A tryptophan on a strand, with a tyrosine and several acidic residues close by in the sequence, marks this site on an Imm33-like domain-containing protein from Flavobacteriales. The starting design was a 66-residue minibinder that laid two helices against it.

Target sequence: MENQESGVLKRYIELQKLTCKKYNSDFTPIDEKFFIGISSNLELEPLNGLRHPKHGKMDGWYIWSGEWSDEDDFFKPLCLEHLIELKPEITKYLGLDIGFRFLTDKNGYEDVWFDENITELK

Starting binder: SRPDLSKMSDSEILDYGKDLRNEAKRQGKDTSSFMKHRPKFYFAVKDGDMDFVQEYIDALLALLAQ

Computed backbone of the complex, before any changes:
């Protein structure tokens, strides 16, 4: 059965391209068959993301709220469609290239930057 | 000149730190530690840990003065 929400990704692609242009990033789209790592709680402040190179079934994006944790099971895999449903407000960042990070909160604060140290999650 | 951080809102301090880091990067300075510790700065501002906030800002200002 075809993925019925391929049009959902098209809607966000233009916002992703604008975000990439704003922060001088190449546009690197997520392949919908790959998973994104998310923390179990996405309701804390701030929302953070960082993008590693692809590995296995993981796209390389890791998204969390609040403070980072080094625990082995801090991140769980989630599909892109479910992430868009949970946190549509961060979908615009998901086209940023490998090495990019974001930090945003509900008060409208936004920081996006390239981090050459991105090979470490801890 | 250094602004008086005690007269600034959380949002103003966060934006100021972001602006200083971005300027240092534009000047070609080594900002790698500030990139890594950006979330710690965010939490320090929100928690009112002004010792860490002042040290972070002062380190950026010193980097810009090189």
């Amino acid at each position: 059965m075809e993925n019925q929400e391929s049009g959902v990704l098209k809607r966000y692609i233009e916002l992703q391209k604008l975000t990439c242009k704003k922060y001088n990033s190449d546009f690197t789209p997520i392949d919908e068959k790959f998973f994104i790592g998310i923390s179990s709680n996405l309701e804390l402040e701030p929302l953070n993301g960082l993008r590693h190179p692809k590995h296995g079934k993981m796209d390389g994006w890791y998204i969390w709220s609040g403070e980072w944790s080094d625990e082995d099971d801090f991140f769980k895999p989630l599909c892109l469609e479910h992430l868009i449903e949970l946190k549509p407000e961060i979908t615009k960042y998901l086209g940023l290239d490998i090495g990019f990070r974001f930090l945003t909160d509900k008060n409208g604060y936004e920081d996006v930057w390239f981090d050459e140290n991105i090979t470490e999650l801890k | 000149s250094r602004p008086d951080l005690s007269k600034m809102s959380d949002s103003e301090i966060l934006d100021y730190g972001k602006d200083l880091r971005n300027e240092a990067k534009r000047q070609g300075k080594d900002t790698s530690s500030f990139m890594k510790h950006r979330p710690k700065f965010y939490f320090a501002v929100k928690d009112g840990d002004m010792d860490f906030v002042q040290e972070y800002i002062d380190a950026l200002l010193a980097l810009l003065a090189q």

Every structure here was computed and every binding outcome inferred from those structures, with nothing measured.

Binder helix 1 met the target's Y109, E110 and D111, while helix 2 stretched from the target's W113 across L103 and D105 to the loop residues P46, G66 and E67. Each step mutated the working design, the best binder up to that point. Mutated residues always belong to the binder, and the partners they touch belong to the target.

## Step 1: positions 18, 35 and 36

In K18→E/M35→T/K36→L, the old K18 had hydrogen-bonded to the target's E110 backbone and rested against D111. M35 had lain against W113 with a backbone hydrogen bond to it, and K36 had only grazed R101 and D115.

In short, binding was predicted to be much worse. The variant could not be placed reliably and was dropped. A glutamate beside the acidic E110 and D111 may have been repelled, though the other mutations could have contributed.

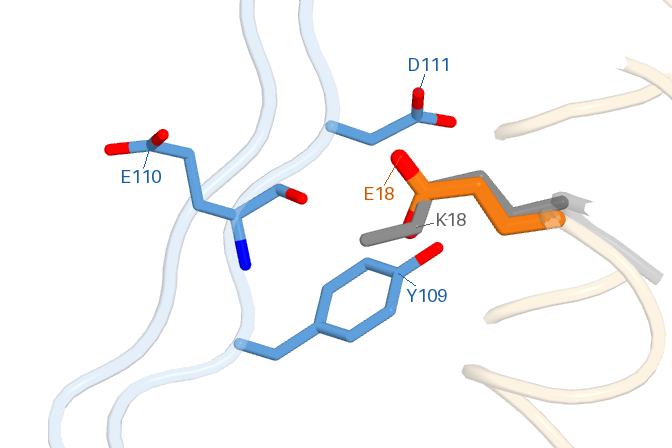
K18→E near target Y109, E110 and D111, with the old side chain gray, the new one orange and target residues blue. Throughout, dashed lines are the polar contacts of just the one model drawn; the text counts only contacts that most of the models share.

## Step 2: positions 32 and 35

S32→T/M35→F changed two helix 2 residues: S32, which had brushed the target's E116 and N117, and M35, the partner of W113.

Binding was expected to decrease relative to the working design. No dependable binding arrangement emerged, and the pair was discarded. A rigid phenyl ring may have fitted poorly beside W113, but its effect could not be separated from the threonine's.

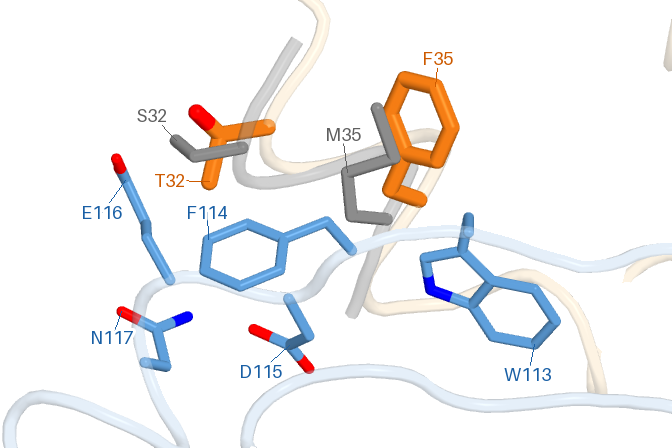
S32→T/M35→F beside target W113, D115, E116 and N117.

## Step 3: positions 35 and 39

M35→D/P39→M replaced the methionine at the target's W113 and a helix 2 proline that had touched L103.

The pair left the design a stronger predicted binder, and both mutations were carried forward. D35 made no lasting contact, but M39 reached P46 and N48 as well as L103. Binder K18 gained contact with Y109, while R38 lost its hydrogen bond to that tyrosine. A long, flexible, nonpolar side chain plausibly covered the patch more fully than proline, although neither mutation was tried alone.

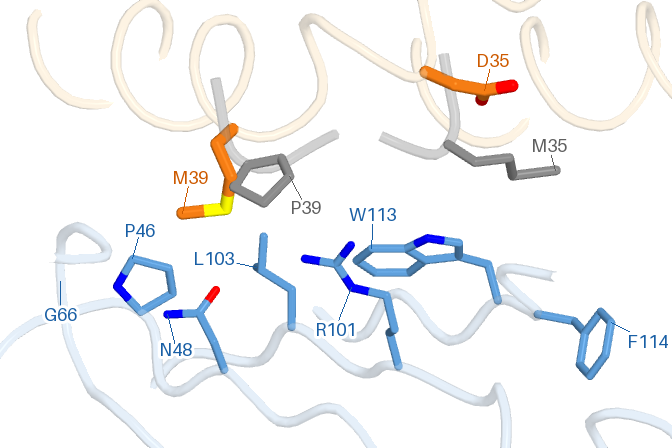
M35→D/P39→M among target P46, N48, L103 and W113.

## Step 4: positions 14 and 38

L14→M/R38→Y altered both helices. L14 had rested on the target's Y109, and R38 had paired its charge with D111 while leaning on W113.

The forecast here was far weaker binding. The variant's placement was uncertain, and it was set aside. Tyrosine may have been too bulky near W113, or methionine a poorer match for Y109.

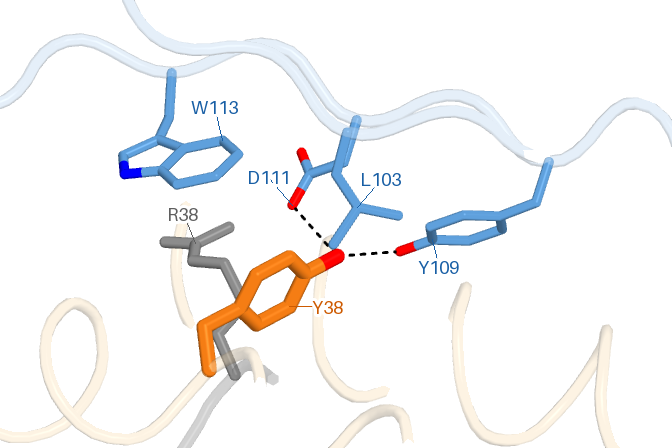
R38→Y near target Y109, D111 and W113.

## Step 5: positions 11, 14 and 42

Before S11→M/L14→F/Y42→V, S11 had skimmed the target's N107 and L14 had touched Y109. Y42, on helix 2, had nestled among P46, L103, D105 and Y109, hydrogen-bonding to D105.

Binding was expected to fall steeply, and with no trustworthy complex the variant was dropped. Valine has neither tyrosine's broad ring nor its hydroxyl, a likely cost, though the helix 1 mutations may have added to it.

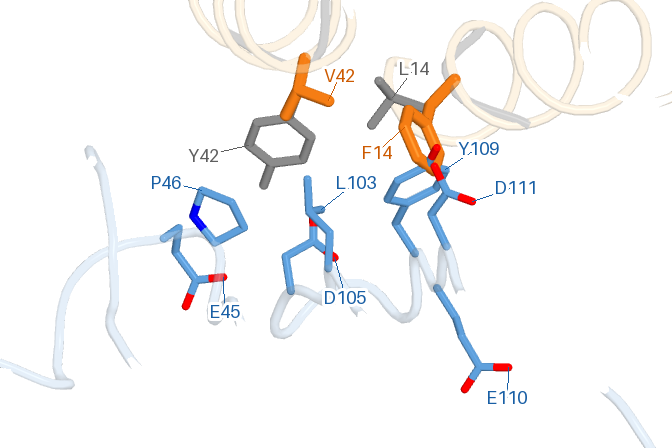
L14→F/Y42→V near target P46, L103, D105 and Y109, overlaid on the earlier design's pose.

## Step 6: positions 38 and 42

R38→M/Y42→K exchanged the arginine that met the target's D111 and W113, and the tyrosine hydrogen-bonded to D105.

These mutations made a much weaker binder in the prediction, with no credible placement, and were not kept. Lysine could in principle pair with D105, but it probably could not replace a flat ring against P46 and L103.

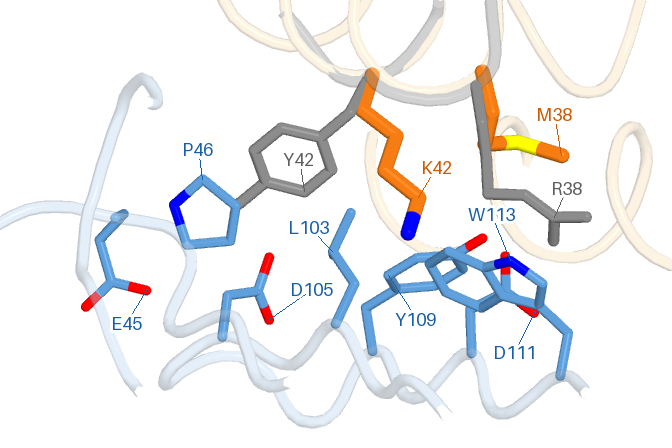
R38→M/Y42→K near target L103, D105, D111 and W113, overlaid on the earlier design's pose.

## Step 7: positions 14 and 21

L14→Q/R21→H changed helix 1, where L14 had touched the target's Y109 and R21 had formed a salt bridge with D111.

The result was likely worse binding, as computed, so the working design stood. Q14 still touched Y109, but H21 found no stable partner and the binder shifted. Binder M39 lost P46, and binder K46 lost a salt bridge to D105. Histidine, shorter than arginine and mostly neutral, probably could not hold D111.

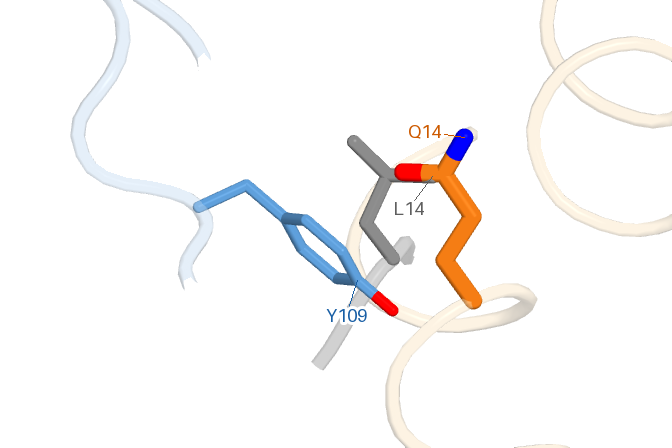
L14→Q beside target Y109.

## Step 8: positions 11, 14 and 21

S11→D/L14→P/R21→K replaced the helix 1 residues that had grazed the target's N107, rested on Y109 and bridged to D111, respectively.

Predicted binding dropped sharply relative to the working design. The variant had no well-defined position and was discarded. Lysine preserved the charge at 21, but proline lacks a backbone NH and may have distorted the helix.

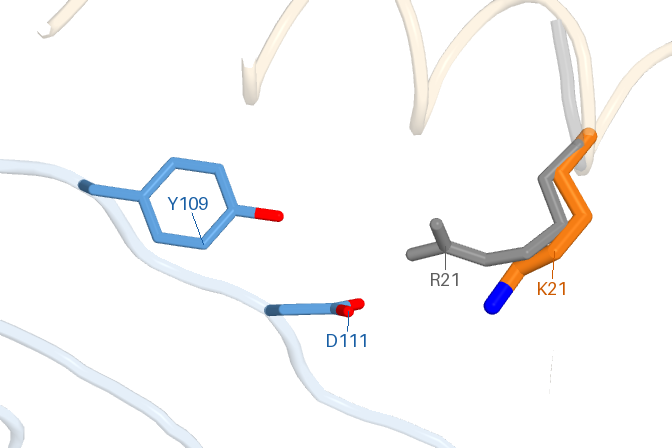
R21→K near target Y109 and D111, overlaid on the earlier design's pose.

## Step 9: positions 14 and 42

L14→F/Y42→S changed two residues that had shared the target's Y109, with Y42 also touching P46, L103 and D105.

The design became a far weaker predicted binder, could not be docked convincingly, and was dropped. Serine has a hydroxyl but little reach, and the extra ring at 14 apparently did not compensate.

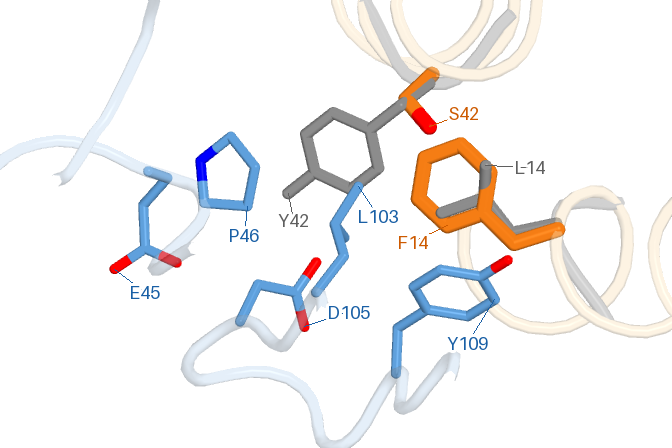
L14→F/Y42→S near target P46, L103, D105 and Y109, overlaid on the earlier design's pose.

## Step 10: positions 36 and 43

In K36→D/F43→K, the old K36 had no consistent partner, while F43 had lain against the target's loop residues P46, G66 and E67.

Put briefly, binding was predicted to improve, and both mutations joined the working design. D36 made no stable contact and K43 only brushed E67. Binder M39 gained G66 but lost N48 and L103. These contacts did not explain the gain, though the new charges may have suited the target's R101 and E67.

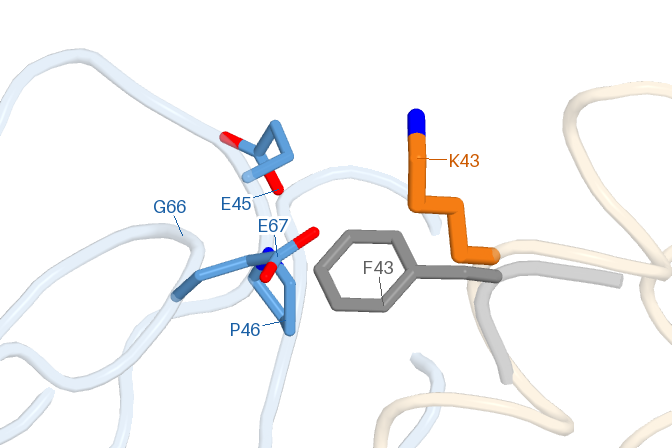
F43→K beside target P46, G66 and E67.

## Step 11: positions 38 and 39

R38→E/M39→E removed the arginine at the target's D111 and W113, and the methionine then touching P46 and G66.

Binding was expected to decrease greatly, and the pair was rejected. E38 touched W113 and hydrogen-bonded to Y109, while E39 hydrogen-bonded to W64 and the E67 backbone. Binder D35 also reached W113. However, E38 sat close to D111, and binder D36 close to D115. Repulsion between these acids probably outweighed the new bonds.

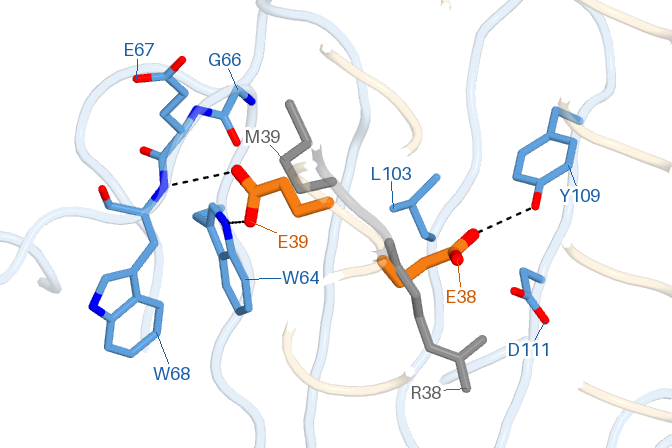
R38→E/M39→E among target W64, E67, Y109 and D111.

## Step 12: positions 7, 37 and 38

K7→S/H37→K/R38→N changed K7 in a loop and H37 on helix 2, neither in regular contact with the target, along with R38, the partner of D111 and W113.

The trio yielded a stronger predicted binder and was carried forward. S7 and K37 made no lasting contact, and N38 kept W113 without the salt bridge. Binder K46 lost its bridge to D105, but D35 now lay against W113 and made backbone hydrogen bonds to it and R101. In this design, binder D36 paired with R101, K43 paired with E67, and M39 touched P46, N48, G66 and L103. A smaller residue at 38 may have let helix 2 settle closer, although no mutation was isolated.

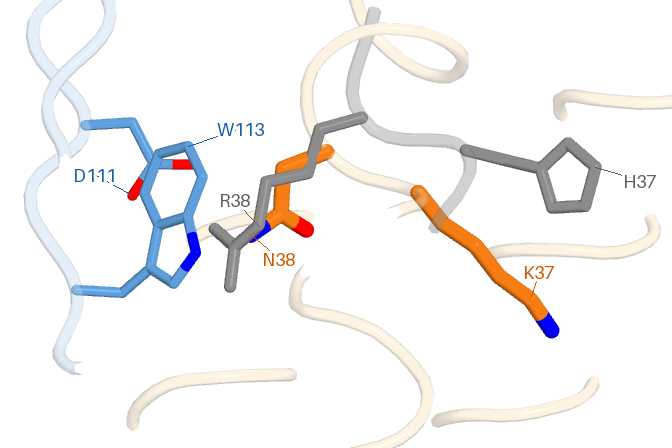
H37→K/R38→N near target D111 and W113.

## Step 13: positions 18 and 46

Before K18→F/K46→N, K18 had lain against the target's Y109 and D111 and hydrogen-bonded to the E110 backbone. K46 had only skimmed D105 and N107.

The prediction was much poorer binding. No reliable complex was found, and the variant was dropped. Phenylalanine cannot supply lysine's side-chain hydrogen bond, and both mutations removed positive charge near target acids.

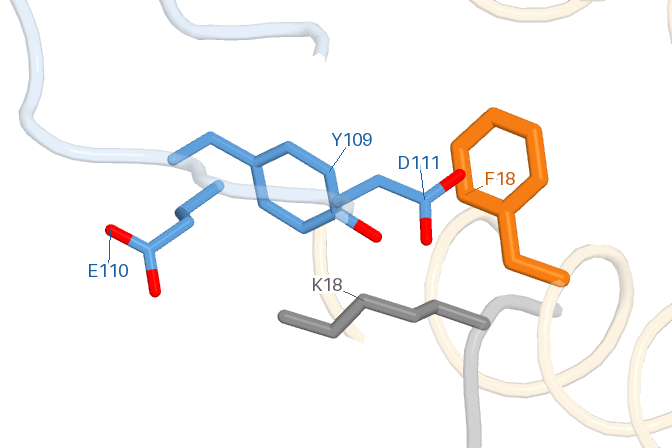
K18→F beside target Y109, E110 and D111.

## Step 14: positions 14 and 42

L14→M/Y42→N replaced the leucine on the target's Y109 and the tyrosine among P46, L103, D105 and Y109.

Binding was expected to fall far below the working design's. The binder's position was unresolved, and neither mutation was kept. Asparagine can donate a hydrogen bond, but probably offered too little nonpolar surface here.

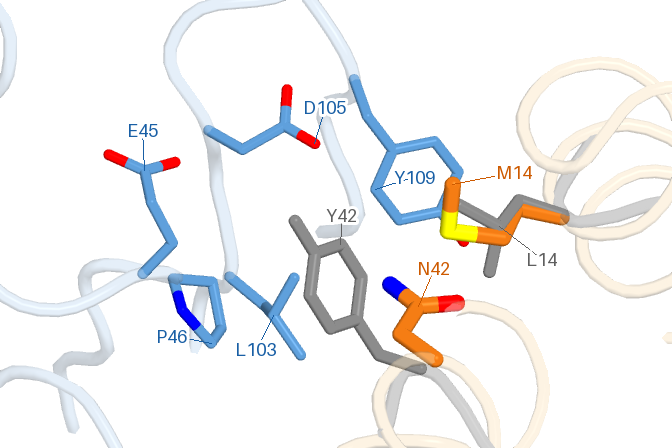
L14→M/Y42→N near target P46, L103, D105 and Y109, overlaid on the earlier design's pose.

## Step 15: positions 21, 39 and 42

R21→Q/M39→Q/Y42→R changed the arginine bridging to the target's D111, the methionine spanning P46, N48, G66 and L103, and the tyrosine bonded to D105.

This left a much weaker predicted binder with no convincing placement, and it was discarded. Losing a salt bridge while making both partners of L103 more polar was probably too much, though the costs could not be separated.

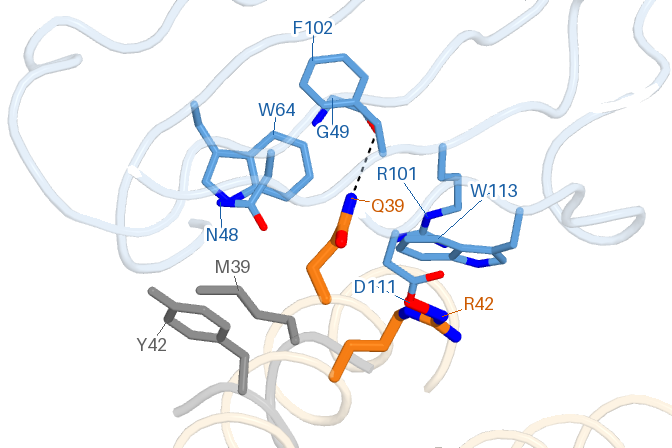
M39→Q/Y42→R with target N48, R101, D111 and W113.

## Step 16: positions 39 and 43

M39→P/K43→F restored two starting residues. M39 had covered the target's P46, N48, G66 and L103, and K43 had formed a salt bridge with E67.

In brief, predicted binding was about unchanged, and the working design stayed. P39 touched W113, and F43 regained P46, G66 and E67. Binder R21 reached W113, K25 hydrogen-bonded to the F114 backbone, and S32 made a backbone hydrogen bond to N117, while D35 and D36 lost their bonds to R101. The gains and losses apparently balanced, so methionine and lysine were not the only workable pair.

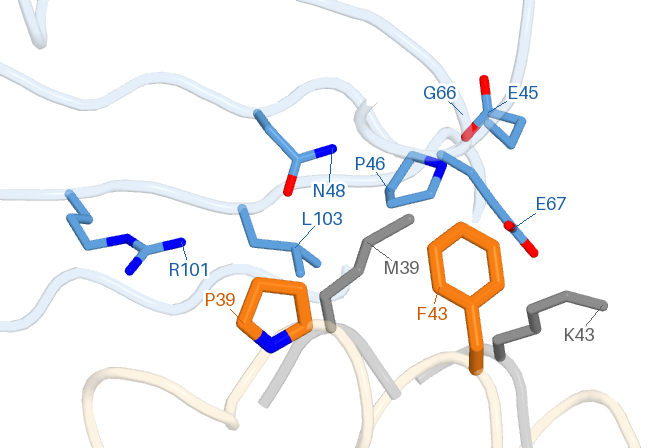
M39→P/K43→F among target P46, G66, E67 and L103.

## Step 17: positions 21 and 39

R21→L/M39→D replaced the salt-bridge partner of the target's D111 and the methionine lying across P46, N48, G66 and L103.

Binding was expected to decrease markedly, and the pair was not kept. L21 had no stable contact, and D39 paired with R101. Binder D35 and D36 lost their bonds to R101, and D35 no longer lay against W113. New hydrogen bonds from D35 to the E116 backbone and from N38 to D111 apparently could not make up for the lost bridges and nonpolar cover.

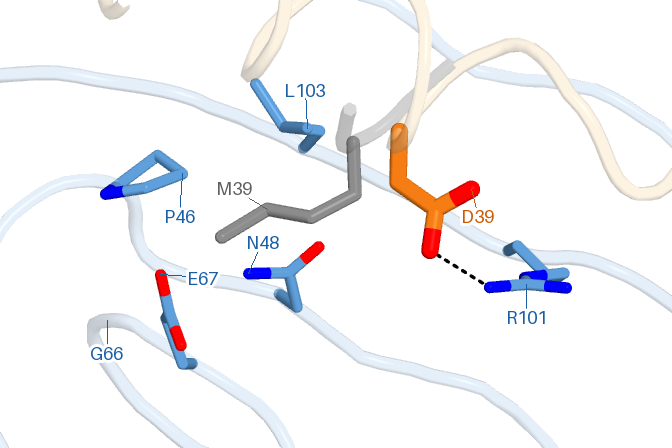
M39→D near target P46, N48, R101 and L103.

## What this target wants

The best design overall came from step 12. It carried K7→S/M35→D/K36→D/H37→K/R38→N/P39→M/F43→K and was predicted to bind far better than the start, with a confidently modelled interface.

Final binder: SRPDLSSMSDSEILDYGKDLRNEAKRQGKDTSSFDDKNMKFYKAVKDGDMDFVQEYIDALLALLAQ

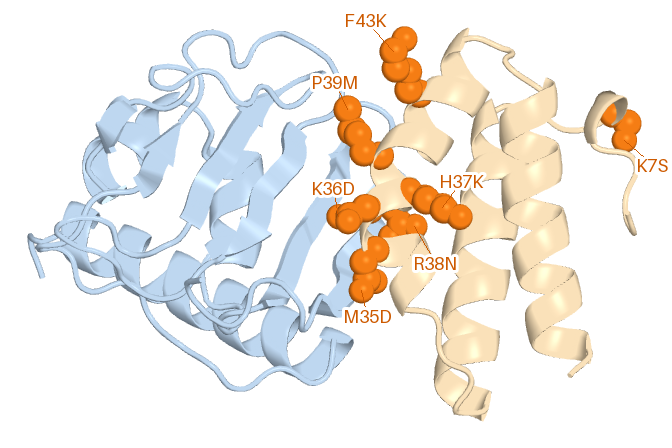
The whole final complex, with the target pale blue, the binder pale orange and side chains that differ from the start as orange spheres.

The predictions favored keeping binder Y42, with its ring among the target's P46, L103 and Y109 and its hydrogen bond to D105. On helix 1, they favored leucine at 14 against Y109, lysine at 18 for the E110 backbone, and arginine at 21 for D111. Every variant that changed one of these four fared worse, though each carried other mutations too.

Elsewhere on helix 2, they favored a small, neutral asparagine at 38 beside the target's W113, and aspartates at 35 and 36, the first making backbone bonds to R101 and W113 and the second pairing with R101. Both were tolerated despite the nearby D115. Methionine at 39 with lysine at 43 suited the region around P46 and E67, and proline with phenylalanine did about as well.

The predictions argued against acids at binder positions 18 and 38 near the target's D111, acidic or polar side chains at 39, and giving up the ring at 42. Extra hydrogen bonds did not rescue variants that also brought like charges together or gave up nonpolar contact.